Researcher: The target is thioredoxin from Hamiltosporidium, with this sequence: MLRHIQIESKEQYFDILKKNNTIGFVKMYATWCGPCNTMSKELERYSLPIPVNLYEIDIDKVSELAVEYKIRNIPALLVVTAEGKQIDLLLGYKDVNVFESLVTKHLDK

The starting design is an 81-residue minibinder: SNENLENFMIKALGKEMADTVKEIFAKEKTEENIIKKLREKASKAQIRRAKKLFEERAPLMDEEDRKHFKKFIDKFAKGVQ

Computed backbone of the complex, before any changes:
């Protein structure tokens, strides 16, 4: 199962990461971004045999997180620790198979 | 298509223009007519704000979106400074 978690603030983001206390996956996007919307539609239909959290950040709503991670392109996929430290980054459109590889790389089965 | 531009213009022109932007994008068949109708409703301040927002967001866009949005915004903001 892929859990889509909309982030509404920086404070909420760090609180949720700490509470869940596990590796998180982050998608940086904007509503006007064509490749972002394509990737989001594909990820909406995607599922995993185990629960994985995908934190969704609209850079127009929570711009300070895009600044903090130094995001230069959208869409962006990040892997973060429970403390919010970036441990991986993929820039630009990625199909769901690339996302699945990212999940596998960071989570043992 | 025009959905991404519509979303950008909603953000750029502000909440007060959101319903107007949606109606114009739904009714008009060409970008030229969309621009014409938006210019009839938007203030000069709102038009300047849209130009500024495009300049701030353009580096984040892929090349295709950037070119398309730039062409639209340049026409929308023509003669406004």
């Amino acid at each position: 199962m892929l859990r889509h978690i909309q982030i509404e603030s920086k404070e909420q983001y760090f609180d949720i990461l700490k509470k869940n206390n596990t590796i998180g996956f982050v998608k940086m996007y904007a509503t006007w971004c064509g490749p972002c919307n394509t990737m989001s539609k594909e990820l909406e239909r995607y599922s995993l045999p185990i629960p994985v959290n995908l934190y969704e950040i609209d850079i127009d709503k929570v711009s300070e997180l895009a600044v903090e991670y130094k995001i230069r392109n959208i869409p962006a996929l990040l892997v973060v620790t429970a403390e919010g430290k970036q441990i991986d980054l993929l820039l630009g459109y990625k199909d769901v198979n690339v996302f699945e590889s990212l999940v596998t790389k960071h989570l043992d089965k | 298509s025009n959905e991404n531009l519509e979303n950008f213009m909603i953000k750029a022109l502000g909440k007060e223009m959101a319903d107007t932007v949606k109606e114009i994008f739904a009714k008009e068949k060409t970008e030229e007519n969309i621009i014409k109708k938006l210019r009839e409703k938007a203030s000069k301040a709102q038009i300047r704000r849209a130009k500024k927002l495009f300049e701030e967001r353009a580096p984040l866009m892929d090349e295709e979106d950037r070119k398309h949005f730039k062409k639209f915004i340049d026409k929308f903001a023509k003669g406004v400074q």

Modeller: All the structures and outcomes here are computed, not measured in experiments.

Researcher: Rate the first trial, F8L/P59L in binder helices 1 and 4: does it help, hurt or make no difference?

Modeller: It is predicted to hurt badly. In the starting design, F8 lies against the target's W32, while P59 only grazes target R72 and N73. Leucines remove an aromatic ring and a backbone constraint, but the variant has no reliable docked structure to show which matters. The starting design remains the parent sequence.

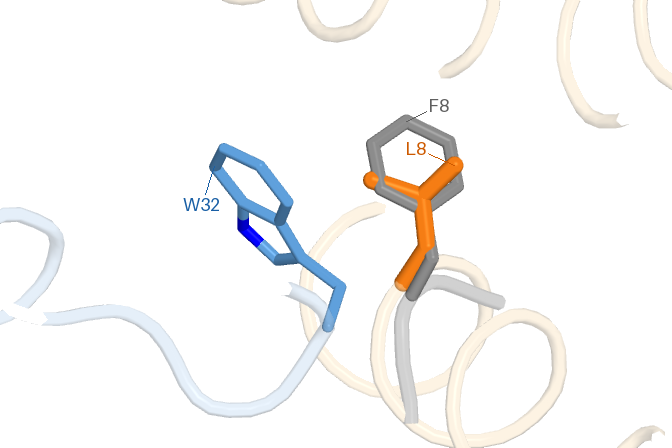
F8L beside target W32, with the old side chain gray, the new one orange and target residues blue. In every panel, a dashed line is a polar contact in that particular model; the discussion ignores those that don't recur across predictions.

Researcher: Weaker or stronger: the binder with F69Y, in helix 5?

Modeller: Stronger, by prediction. F69 rests against target W32. Tyrosine keeps that packing and adds a hydrogen bond to the W32 backbone, so its hydroxyl probably supplies the gain. F69Y joins the parent sequence.

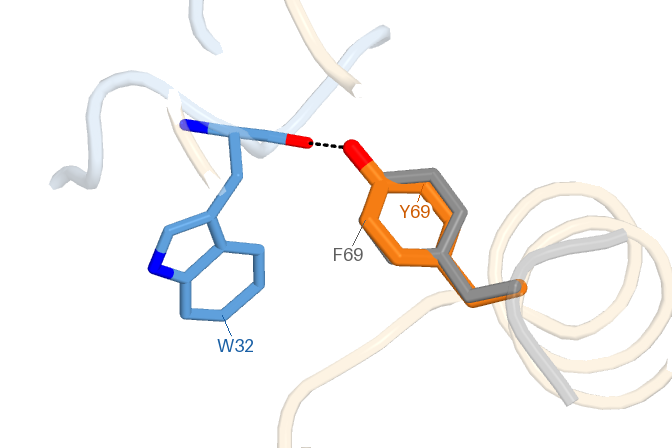
F69Y with target W32.

Researcher: Will K11R/R57Y, in helices 1 and 4, let the binder engage the target more strongly?

Modeller: No, far less strongly in the model. The parent's K11 touches target D60, while R57 forms a salt bridge with D60 and leans on target W32. Tyrosine cannot supply that positive charge, a plausible cost, though K11R may contribute too. No dependable pose emerges, and both substitutions are dropped.

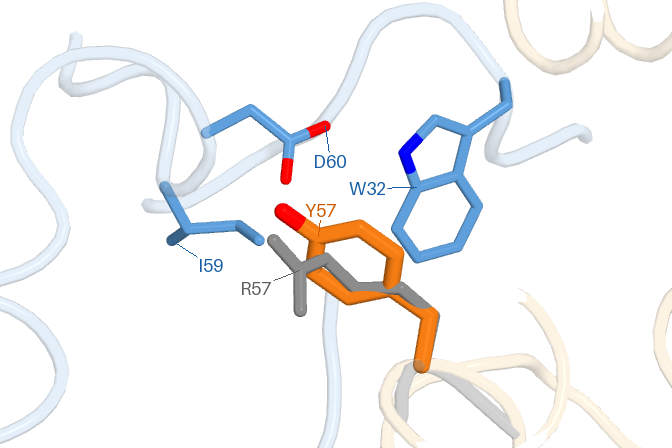
R57Y laid onto the parent's pose, with target W32, I59 and D60.

Researcher: How would you rate K11R/L60E, in the same helices?

Modeller: It is expected to hurt severely. Binder L60 nestles against target R72 and N73, and its backbone hydrogen-bonds to that of target I74. Glutamate puts a charge where a hydrophobic side chain fits, which may be costly even near an arginine. With no trustworthy pose and K11R again present, the cause stays open. Neither is kept.

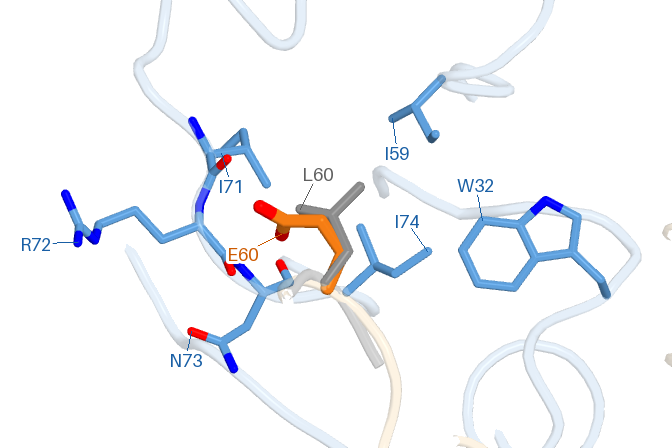
L60E laid onto the parent's pose, with target residues including R72, N73 and I74.

Researcher: Is the binder weaker or stronger with N7L/K11H, both in helix 1?

Modeller: Weaker, the prediction says. N7 touches target T31 and hydrogen-bonds to its backbone. Leucine cannot make that bond and settles against target W32 instead. H11 keeps the contact with target D60 and adds a hydrogen bond, but binder N4 and Y69 stop packing on W32. These losses seem to outweigh the gains, so the parent sequence stands.

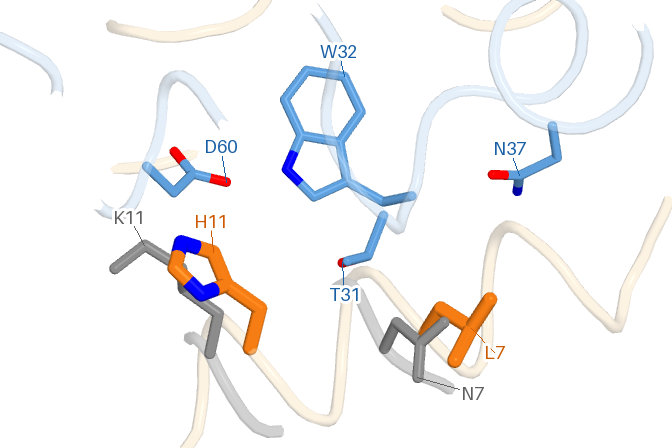
N7L/K11H with target T31, W32, N37 and D60.

Researcher: Will D19P/R57K, in helices 2 and 4, strengthen engagement?

Modeller: Yes, it is predicted to. Lysine preserves arginine's salt bridge to target D60 and its packing on target W32. Position 19 has no lasting target contact with either residue. Binder L60 now reaches W32, and binder N4 shifts its hydrogen bond from target N37 to the backbone of target T31. That suggests a small reseating, which either substitution could cause. Both carry forward.

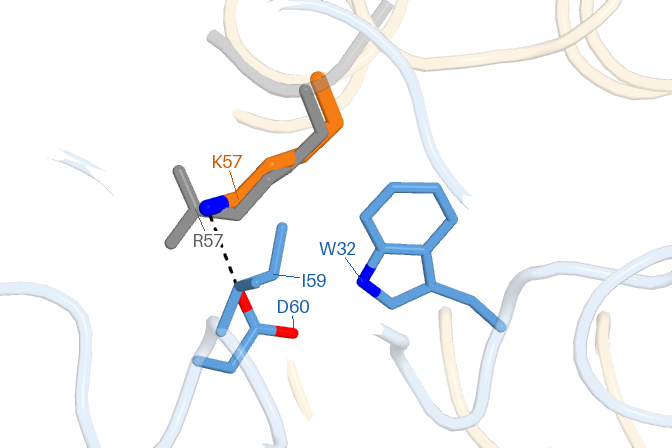
R57K with target W32, I59 and D60.

Researcher: Does F8L/L60M, in helices 1 and 4, help or hurt, or is it neutral?

Modeller: It is modelled as neutral. L8 still meets target W32. M60 keeps the backbone bond to target I74 and the contact with R72, trading W32 for target I59, I71 and N73. Meanwhile binder N4 loses its bond to target T31, and Y69 its packing on W32. Both positions appear to accept another hydrophobic residue, which casts suspicion on P59L in the first trial. The parent sequence is unchanged.

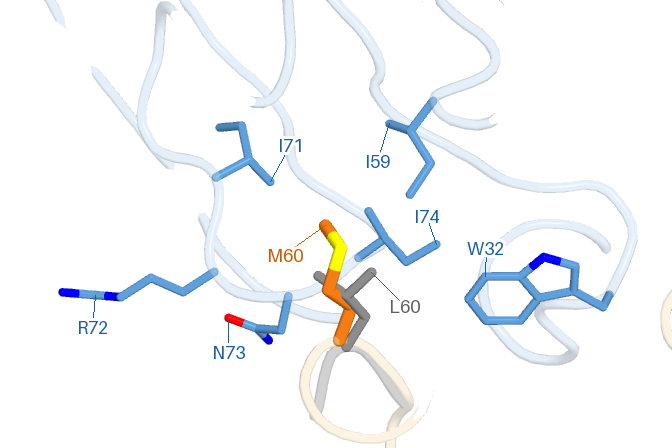
L60M with target W32, I59, I71, R72, N73 and I74.

Researcher: Weaker or stronger with F8Y/Y69F, in helices 1 and 5?

Modeller: Predicted binding is much weaker. Both rings still lie against target W32, but F69 cannot hydrogen-bond to its backbone, and the hydroxyl added at position 8 finds no target partner. Binder N4 also switches its bond from target T31 back to N37. Undoing the helpful F69Y probably explains part of the drop, though F8Y may add to it. Both are discarded.

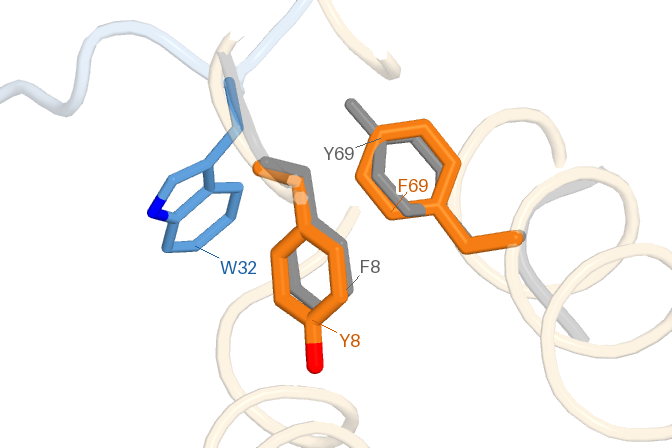
F8Y/Y69F around target W32.

Researcher: Will R66Y, in helix 5, make the binder hold on more strongly?

Modeller: No, about as strongly, according to the model. Neither arginine nor tyrosine stays in contact with the target here, so exchanging a charge for a ring has little to act on directly. The parent sequence keeps R66.

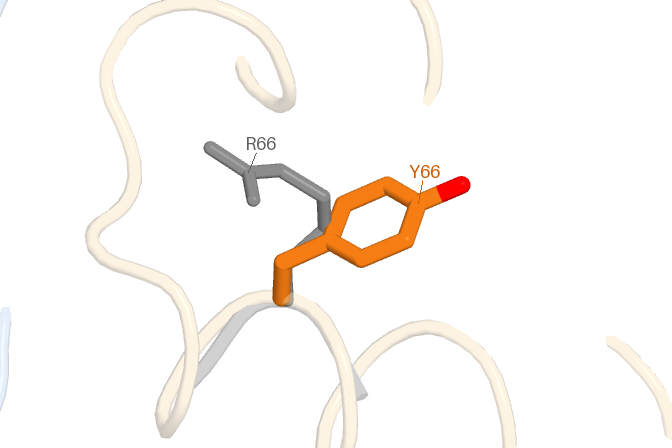
R66Y, with no target residue close enough to draw.

Researcher: What is your rating of D62Y, in the loop before helix 5?

Modeller: It hurts greatly in the prediction. D62 sits against target P35, just after the catalytic cysteine pair begins at C33. A bulky tyrosine might crowd that spot or disturb the binder's loop, but no credible pose is available to tell which. D62 stays.

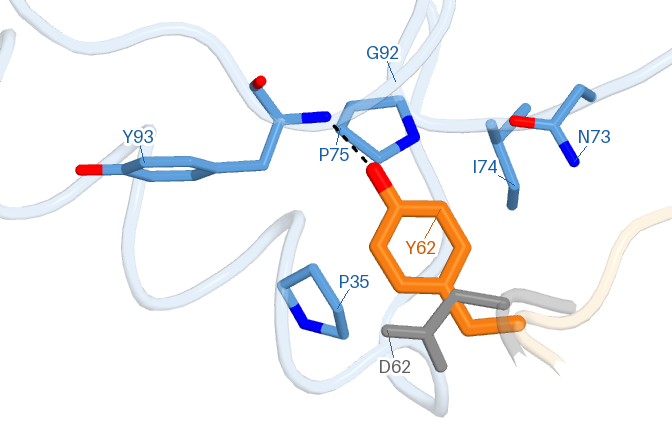
D62Y with target P35, N73, I74, P75, G92 and Y93.

Researcher: Does R66Y/H68F, both in helix 5, leave the binder weaker or stronger?

Modeller: Stronger, as computed. Neither position touches the target consistently before or after, so the contacts do not explain it. Since R66Y alone is neutral in the same parent, H68F appears to be needed, whether acting alone or with Y66. It might steady the binder's own fold. Both enter the parent sequence.

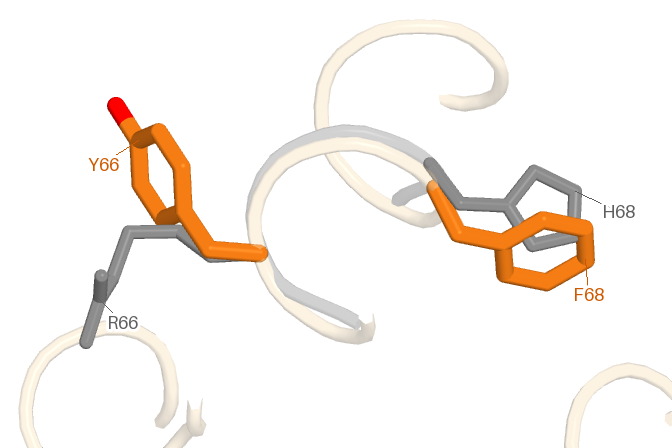
R66Y/H68F, with no target residue near enough to be shown.

Researcher: Will the binder engage more strongly with K11V/L53K, in helices 1 and 4?

Modeller: Yes, more strongly by prediction. In this parent, K11 both packs on target D60 and forms a salt bridge with it. Valine keeps only the packing, so that bridge seems dispensable. Position 53 makes no sustained target contact either way. Binder L60 moves its packing from target W32 to I74, and binder N4 bonds to target N37 in place of T31. The fit may improve overall, but neither substitution can be credited alone. Both are retained.

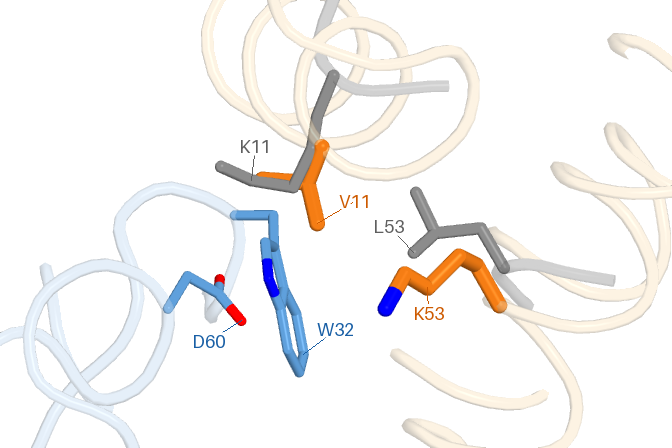
K11V/L53K with target W32 and D60.

Researcher: Rate N4Q/V11E, both in helix 1: helpful, harmful or neutral?

Modeller: Harmful, in the model. Q4 still packs on target W32, but the longer amide bonds to the W32 backbone instead of target N37. E11 keeps the contact with target D60 while bringing a negative charge close to it, and binder L60 loses its packing on target I74. Repulsion is a likely contributor, although N4Q may share the blame. The pair is set aside.

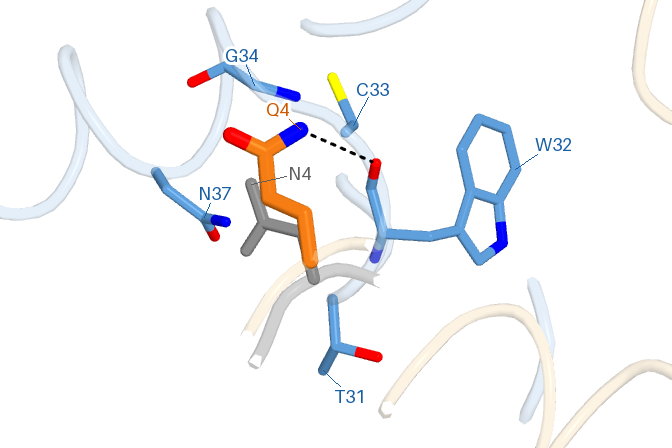
N4Q with target T31, W32, C33, G34 and N37.

Researcher: Weaker or stronger: the binder with L60K/Y69M, in helices 4 and 5?

Modeller: Far weaker is the prediction. Binder L60 packs along target R72, N73 and I74, so lysine would bring a positive charge beside an arginine. Methionine removes both the ring and the hydroxyl that Y69 offers target W32. Either could be damaging, and the model finds no convincing pose. Neither carries forward.

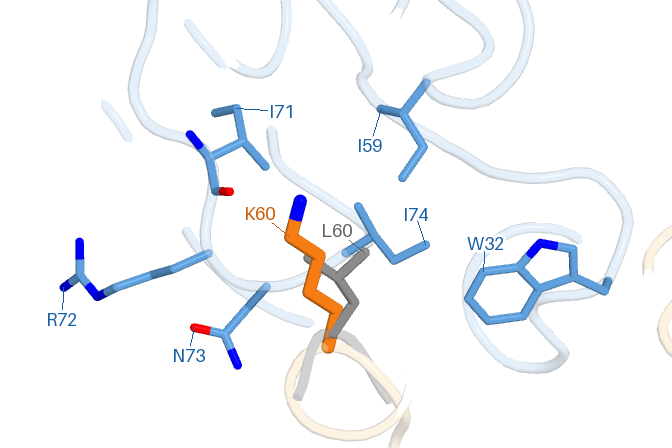
L60K laid onto the parent's pose, with target residues including R72, N73 and I74.

Researcher: Will N7Y, in helix 1, tighten the binder's hold?

Modeller: No, it is expected to loosen it. Tyrosine still touches target T31 but loses asparagine's hydrogen bond to the T31 backbone. The earlier leucine loses that bond too, suggesting that this position needs a short polar group more than added bulk. N7 stays.

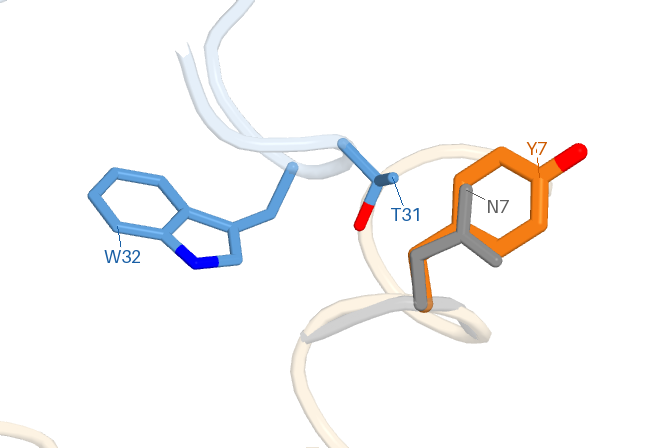
N7Y with target T31 and W32.

Researcher: How do you rate D65E/Y69F, both in helix 5?

Modeller: It is computed to hurt a great deal. E65 keeps aspartate's hydrogen bond to the backbone of target G34 and also touches target C33. F69 keeps its packing on target W32 but forfeits the backbone bond. Binder N7 gains contact with W32, while D62 leaves target P35. The missing hydroxyl is again a suspect, and the longer acid may displace the neighbouring loop. Both are rejected.

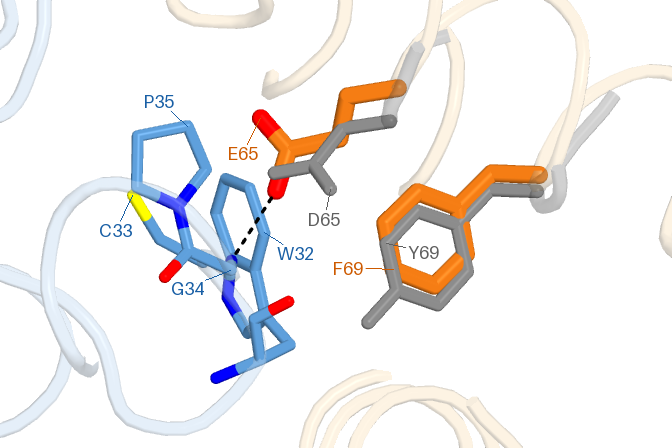
D65E/Y69F with target W32, C33, G34 and P35.

Researcher: Is the binder weaker or stronger with P59W, in helix 4?

Modeller: Weaker, as modelled. Proline only brushes target R72 and N73, whereas tryptophan packs against target I71 and R72, so the added contact does not explain the loss. Proline may shape the backbone so that binder L60 can pair with target I74, which would also fit the trial containing P59L. P59 stays.

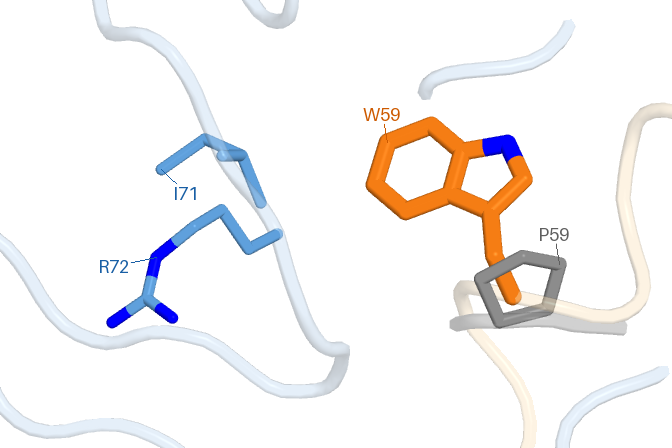
P59W with target I71 and R72.

Researcher: Which design comes out best overall?

Modeller: The one carrying K11V/D19P/L53K/R57K/R66Y/H68F/F69Y. Its predicted binding is far better than the starting design's, and its interface is modelled with confidence.

Its sequence is: SNENLENFMIVALGKEMAPTVKEIFAKEKTEENIIKKLREKASKAQIRRAKKKFEEKAPLMDEEDYKFYKKFIDKFAKGVQ

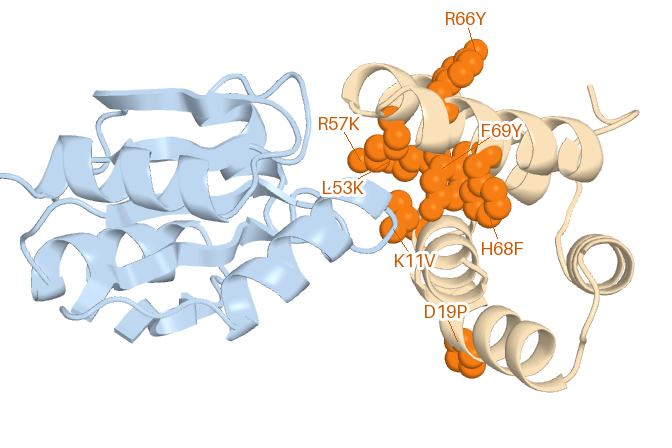
The whole final complex, with the target pale blue, the binder pale orange and side chains that differ from the start as orange spheres.

Researcher: What does this target want from a binder?

Modeller: The predictions favor surrounding target W32, here with binder N4, F8, K57, M61 and Y69. Tyrosine at 69 has the clearest support, combining packing with a backbone hydrogen bond. Position 8 appears to suit phenylalanine or leucine.

Nearby, they favor short polar side chains on the binder: N4 bonding to target N37, N7 to the backbone of target T31, and D65 to that of target G34, with D62 resting on target P35. Beside target D60, they favor a positive residue at binder position 57, while valine suffices at 11. Along target R72 to I74, they favor leucine or methionine at binder position 60, its backbone paired with I74, and proline just before it. Substitutions away from the interface, such as H68F alongside R66Y, can also help in the model.

The predictions argue against tyrosine at binder positions 7 or 62 and tryptophan at 59. With less certainty, since these come from paired substitutions, they also discourage a charge at 60, an acid or arginine at 11, and losing the positive charge at 57.